Q: How does this minibinder sit on its target, a bacterial J domain-containing protein?

Target: MAEKKLNYYEILEIYPAATQEEIDSAFRLMLYKYHPDHNPDKPDWAHERTSQAVEAYKILSDPMRRKIYNFIIAASLKTAVPERSFGIFNMGDKKKYEGSAILFKEGVSLFDTNKAEALTRFQQAYGAFKMAETVYNMGVIYTLINKLSEALHAFREAAKLEPKNTQYARIVDKCQELMRELDKARGSR

Starting binder: MPSEEARREFLRSLIRAFKRALDRYERVRDPESRREARVVALLLGEAVVTYGEVNPDLSDLLTF

A: Two binder helices lie against a mostly helical surface. In helix 1, F10 nestles among target V108, F111, F122 and V140. In helix 2, L43 meets target V140, T143 and L144. The binder's tail reaches target I68 and Y69, and several salt bridges flank the nonpolar contacts. All structures and outcomes here are computed, not measured.

Q: The first step introduces F64D. What happens to binding?

A: Predicted binding falls sharply, so the starting design remains the current lead. The binder's terminal F64 rests against target M64, R65 and I68, with a backbone hydrogen bond to R65. The variant has no reliable pose. Aspartate might seem a partner for arginine, but this largely greasy patch probably needs the ring.

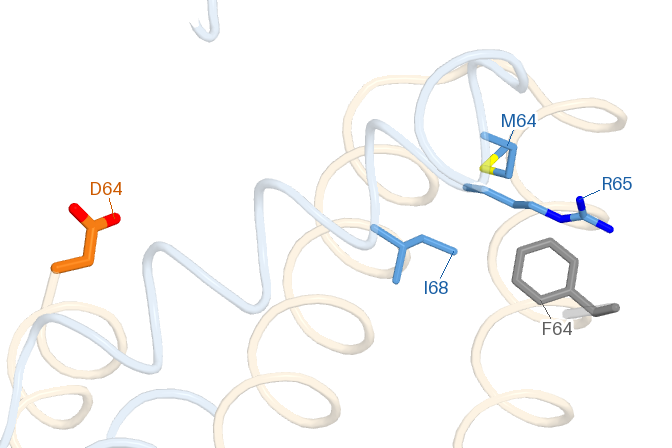
F64D on the earlier pose by target M64, R65 and I68, with the old side chain gray, the new one orange and target residues blue. Each close-up shows one of several predicted models, with close polar atoms joined by dashes; the text follows the consensus of the predictions, so the two can differ.

Q: Is it true that S13G would impair recognition of the target?

A: No, predicted recognition improves, and this becomes the current lead. S13 touches target F111 and hydrogen-bonds to D112, whereas glycine only grazes them. However, binder L14 now reaches F111, R16 leans on D112, and R20 forms a salt bridge with D112. Removing the side chain may let its neighbours settle closer.

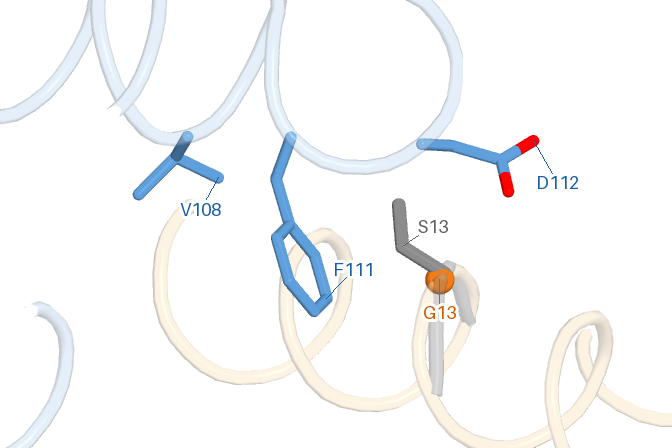
S13G beside target V108, F111 and D112.

Q: Does R7I/F18M outperform the current lead?

A: No, it is predicted to do far worse, with no dependable pose. Binder R7 forms a salt bridge with target E133, despite lying near the like-charged R84, and F18 sits against target I68 and F71. One substitution removes a charge and the other an aromatic ring, so neither can be blamed alone.

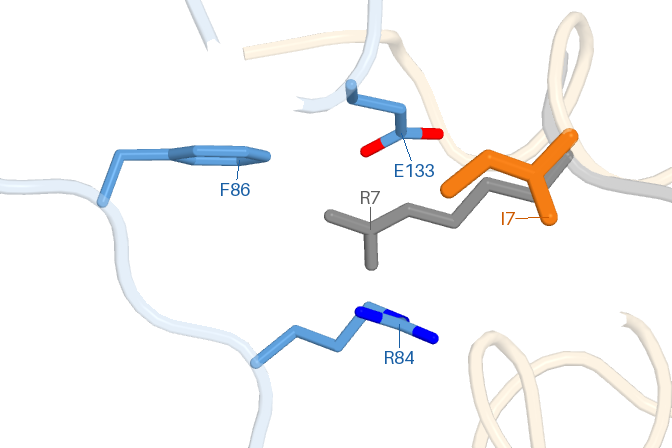
R7I on the earlier pose, near target R84, F86 and E133.

Q: What does T50V/L58F do to binding?

A: Predicted binding increases, and both substitutions are carried forward. V50 keeps threonine's contacts with target Y136 and Y168, with a methyl replacing the hydroxyl. F58 keeps leucine's contacts with target Y69 and I72 and adds Y8 and I73, though binder T63 loses target K58. Better nonpolar packing is a plausible reason, but the credit cannot be divided.

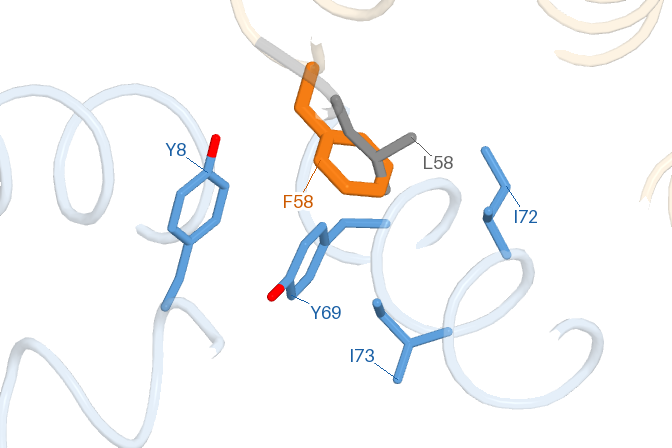
L58F among target Y8, Y69, I72 and I73.

Q: Would L14F impair recognition?

A: Yes, severely, according to the prediction. Binder L14 fits against target F111 and V140, and the variant finds no convincing pose. Phenylalanine is also hydrophobic, so the likelier problem is room for its ring in this arrangement.

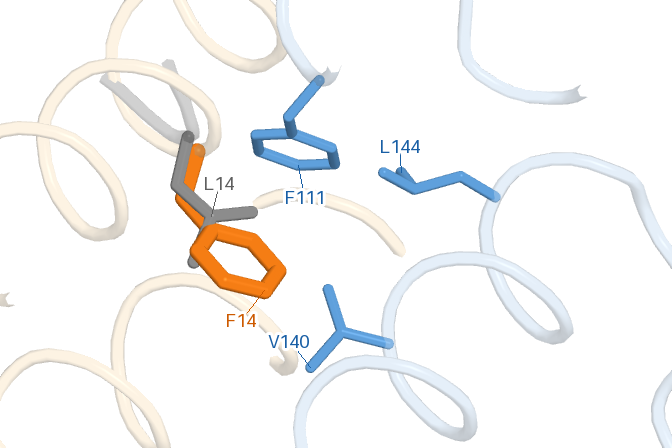
L14F on the earlier pose, by target F111, V140 and L144.

Q: Does L11F beat the current lead?

A: No, its predicted binding is far poorer and its placement uncertain. Binder L11 has no consistent contact with the target, so lost contacts don't explain this. The larger ring might disturb the binder's own packing.

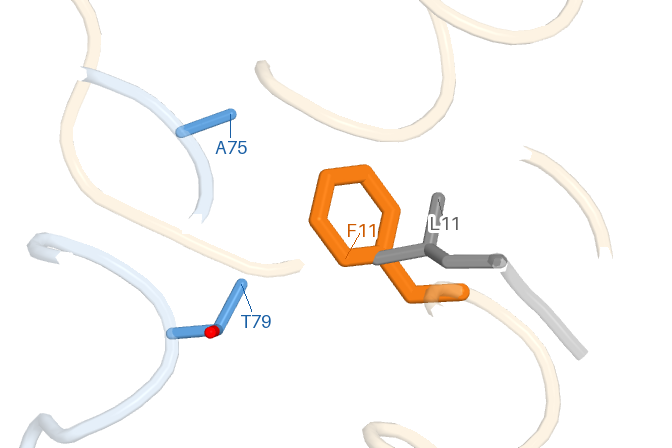
L11F near target A75 and T79.

Q: Suppose L43Q comes next. How does binding respond?

A: It is predicted to drop steeply, and no trustworthy pose emerges. Binder L43 lies against target V140, T143 and L144. Glutamine brings an amide to this mostly nonpolar surface, where it would probably shed water without finding enough hydrogen-bond partners.

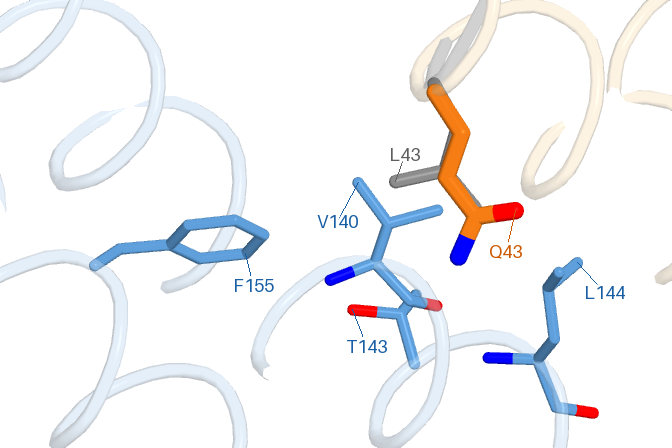
L43Q on the earlier pose, facing target V140, T143, L144 and F155.

Q: True or false: L42N would hurt recognition?

A: True, the predicted loss is large, and the variant cannot be placed reliably. Binder L42 leans on target K174, whose long hydrocarbon stem can support nonpolar packing. Asparagine is shorter, more polar and less comfortable in a helix, and any of these could matter.

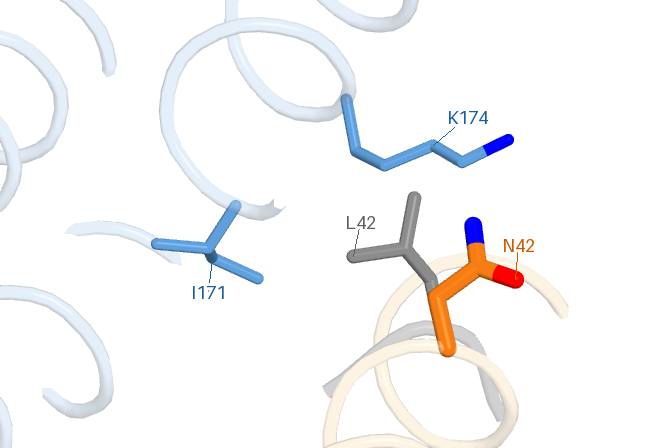
L42N on the earlier pose, beside target I171 and K174.

Q: Does M1V outperform the current lead?

A: No, they are predicted to perform alike, so methionine stays. Both residues hydrogen-bond to target Y97 through the backbone, which may explain the tolerance. Valine also touches target F86, without evident benefit.

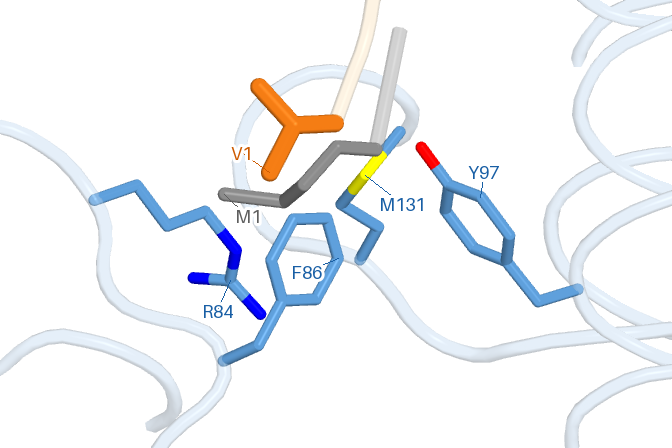
M1V near target R84, F86, Y97 and M131.

Q: What happens to binding with R16I?

A: The prediction is a large decrease, with no credible pose. Binder R16 lies against target D112, its salt-bridge partner in the starting design. Isoleucine offers that acidic residue neither positive charge nor hydrogen bonds, which probably accounts for the loss.

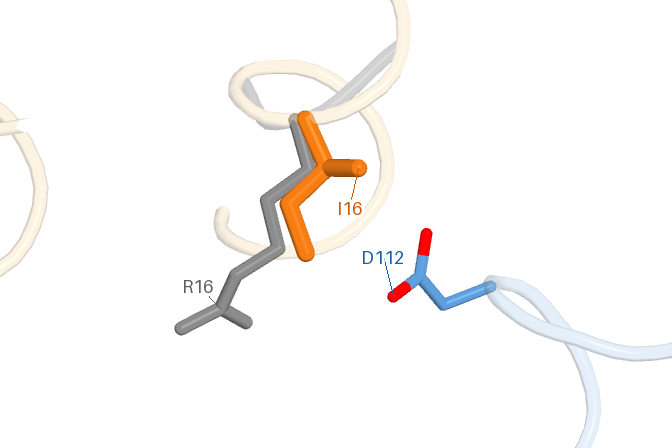
R16I on the earlier pose, next to target D112.

Q: Is P2I expected to impair recognition?

A: Yes, greatly, and the pose becomes unreliable. Binder P2 tucks against target F104, M131 and E133. Proline's compact ring restrains the backbone, and branched isoleucine may reproduce neither the fit nor the restraint.

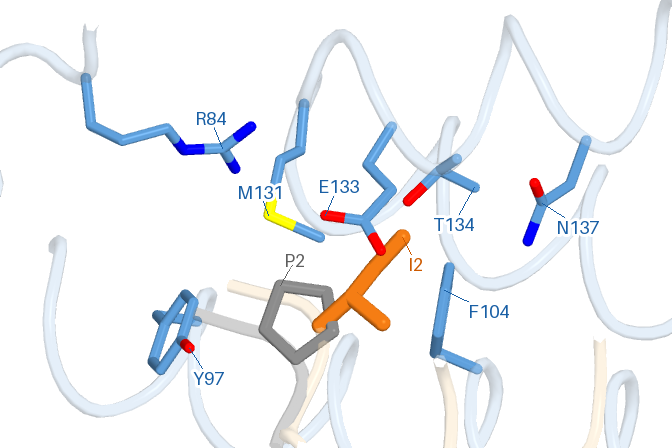
P2I on the earlier pose, by target F104, M131 and E133.

Q: Does R35K do better than the current lead?

A: No, predicted binding is similar, and it is not kept. Binder R35 only brushes target L182 and A185, while lysine rests on L182. Elsewhere, binder I15 gains target I68, K19 gains target M64, and L22 loses I68. Either long, positive side chain seems acceptable here.

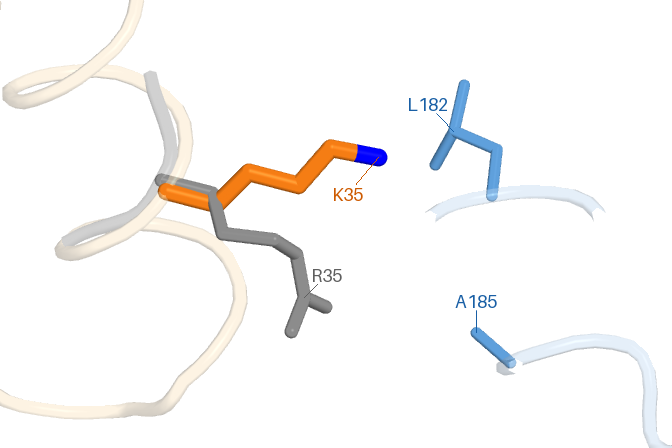
R35K beside target L182 and A185.

Q: And if V40A is introduced?

A: Predicted binding stays put, so valine remains. Binder V40 hardly reaches target L144, and alanine has no lasting contact. Other contacts trade off: binder V50 gains target Q167, for example, while A47 loses its backbone hydrogen bond to target Y136. Position 40 appears to contribute little directly.

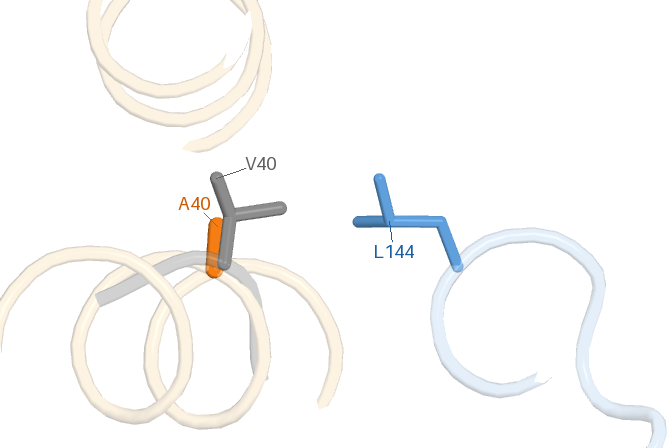
V40A near target L144.

Q: Would recognition suffer with D23G?

A: Yes, it is predicted to suffer badly. Binder D23 just skims target M64, and glycine makes no regular contact. The wider losses are along helix 1: F18 leaves target F71, and K19 and L22 leave target I68. Glycine's flexibility may loosen this stretch, although the same residue helps at position 13.

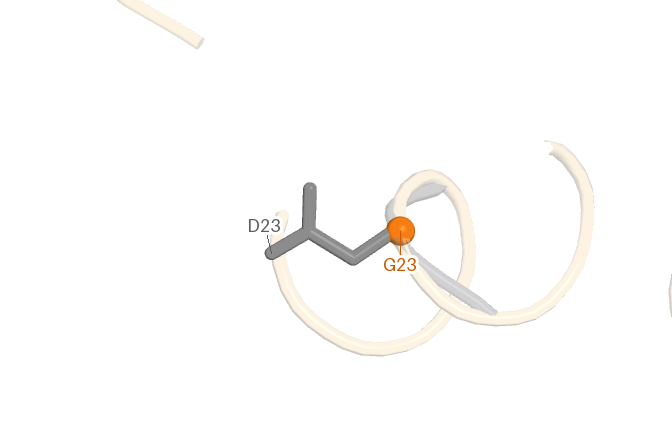
D23G, with the old binder laid onto the new pose.

Q: Does S33A outperform the current lead?

A: Yes, it is predicted to bind better and becomes the current lead. Neither residue consistently touches the target, but the pose shifts. Binder M1, A6 and R7 gain target E133, K105 and F104 respectively, while binder P2, L14 and I15 lose target E133, F111 and I72. Alanine's preference for helices may steady helix 2, though the contacts don't establish a cause.

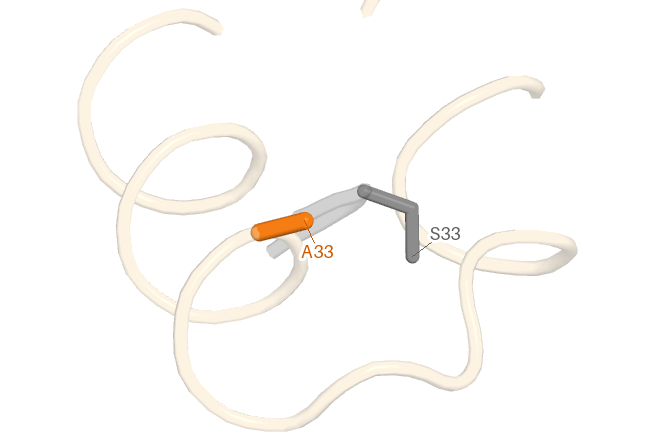
S33A, with the old binder laid onto the new pose.

Q: What becomes of binding with N55K?

A: Predicted binding declines heavily. Binder N55 hydrogen-bonds to target R84, whereas lysine holds no steady contact. The pose moves, and binder M1 loses target R84, E133 and its backbone bond to Y97. Replacing a hydrogen-bond acceptor with a positive charge near arginine plausibly unsettles this region.

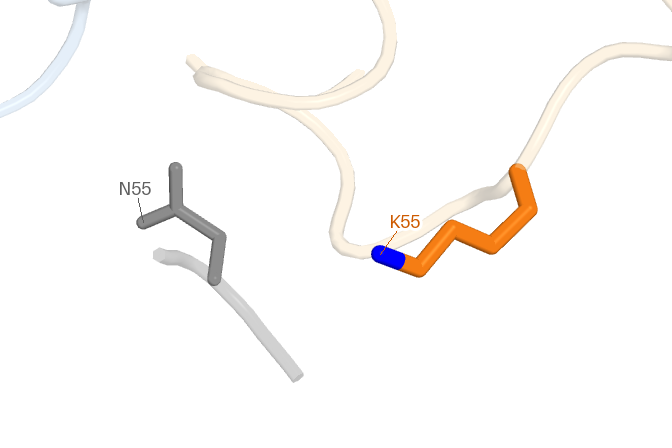
N55K, with the old binder laid onto the new pose.

Q: Now that S33A is in place, would L14F impair recognition?

A: No, predicted recognition holds steady, though leucine is retained. Both residues touch target V140. Binder A17 gains target F111, F18 gains I72 and R38 gains M64, while binder A6 loses target F104 and F64 loses R65 and I68. Since S33A moves L14 off F111, the shifted pose may offer room that the ring lacked earlier.

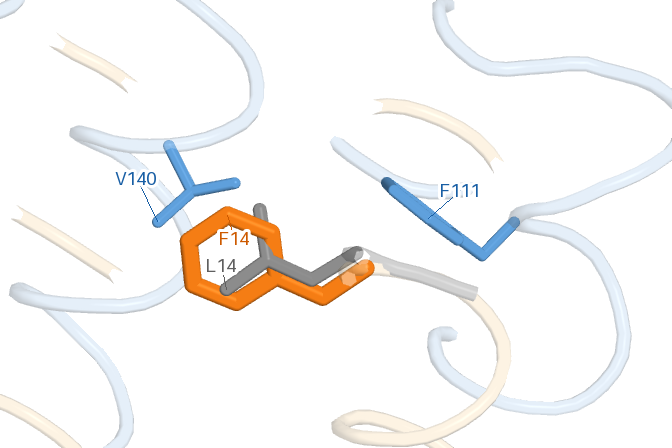
L14F beside target F111 and V140.

Q: Does R7Y improve on the current lead?

A: No, it is predicted to be much worse, without a reliable pose. Binder R7 here lies against target F104 and E133, still near R84. Tyrosine, like isoleucine earlier, removes a flexible, positive side chain beside E133. That may matter in both variants, but only this one tests position 7 alone.

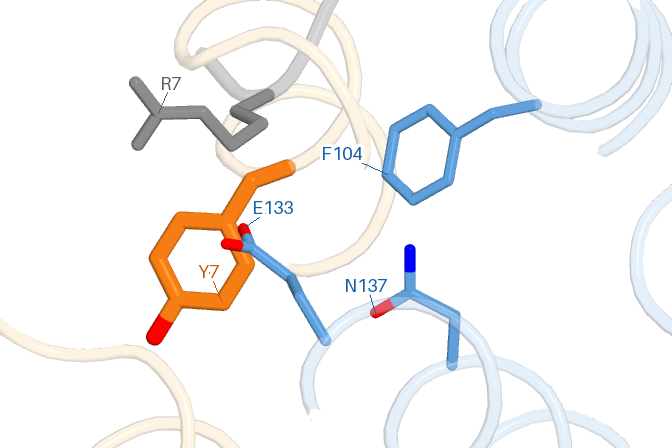
R7Y on the earlier pose, near target F104, E133 and N137.

Q: Which design comes out best overall?

A: The one carrying S13G/S33A/T50V/L58F. It is predicted to bind far better than the start, with a confidently modelled interface.

Final binder: MPSEEARREFLRGLIRAFKRALDRYERVRDPEARREARVVALLLGEAVVVYGEVNPDFSDLLTF

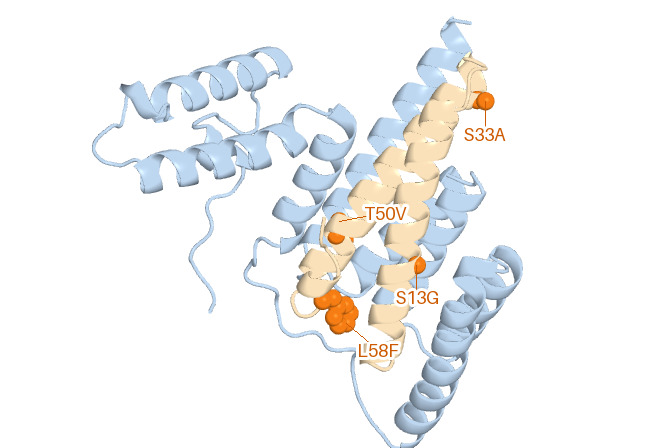
The final complex, with the target pale blue, the binder pale orange and side chains that differ from the start as orange spheres.

Q: What does this target want from a binder?

A: The predictions favor nonpolar side chains along both helices and the tail: binder L43 against target T143 and I171, L42 against target L178, and F64 against target I68 and Y69. Binder P2 suits target F104 and M131, while F10 has extensive contacts but is untested. V50 and F58 help as a pair, although F58 has no steady contact in the final pose.

Among polar residues, they favor binder R7 near target E133, R16 by target D112 and N55 accepting a hydrogen bond from target R84. Small residues do well at binder positions 13 and 33, and positions 1, 35 and 40 tolerate the modest changes tried.

They disfavor polar replacements at binder positions 42, 43 and 64, loss of arginine at 7 or 16, isoleucine at 2, lysine at 55, glycine at 23 and phenylalanine at 11. Phenylalanine at 14 is neutral at best, and its tolerance appears to depend on how the rest of the binder sits.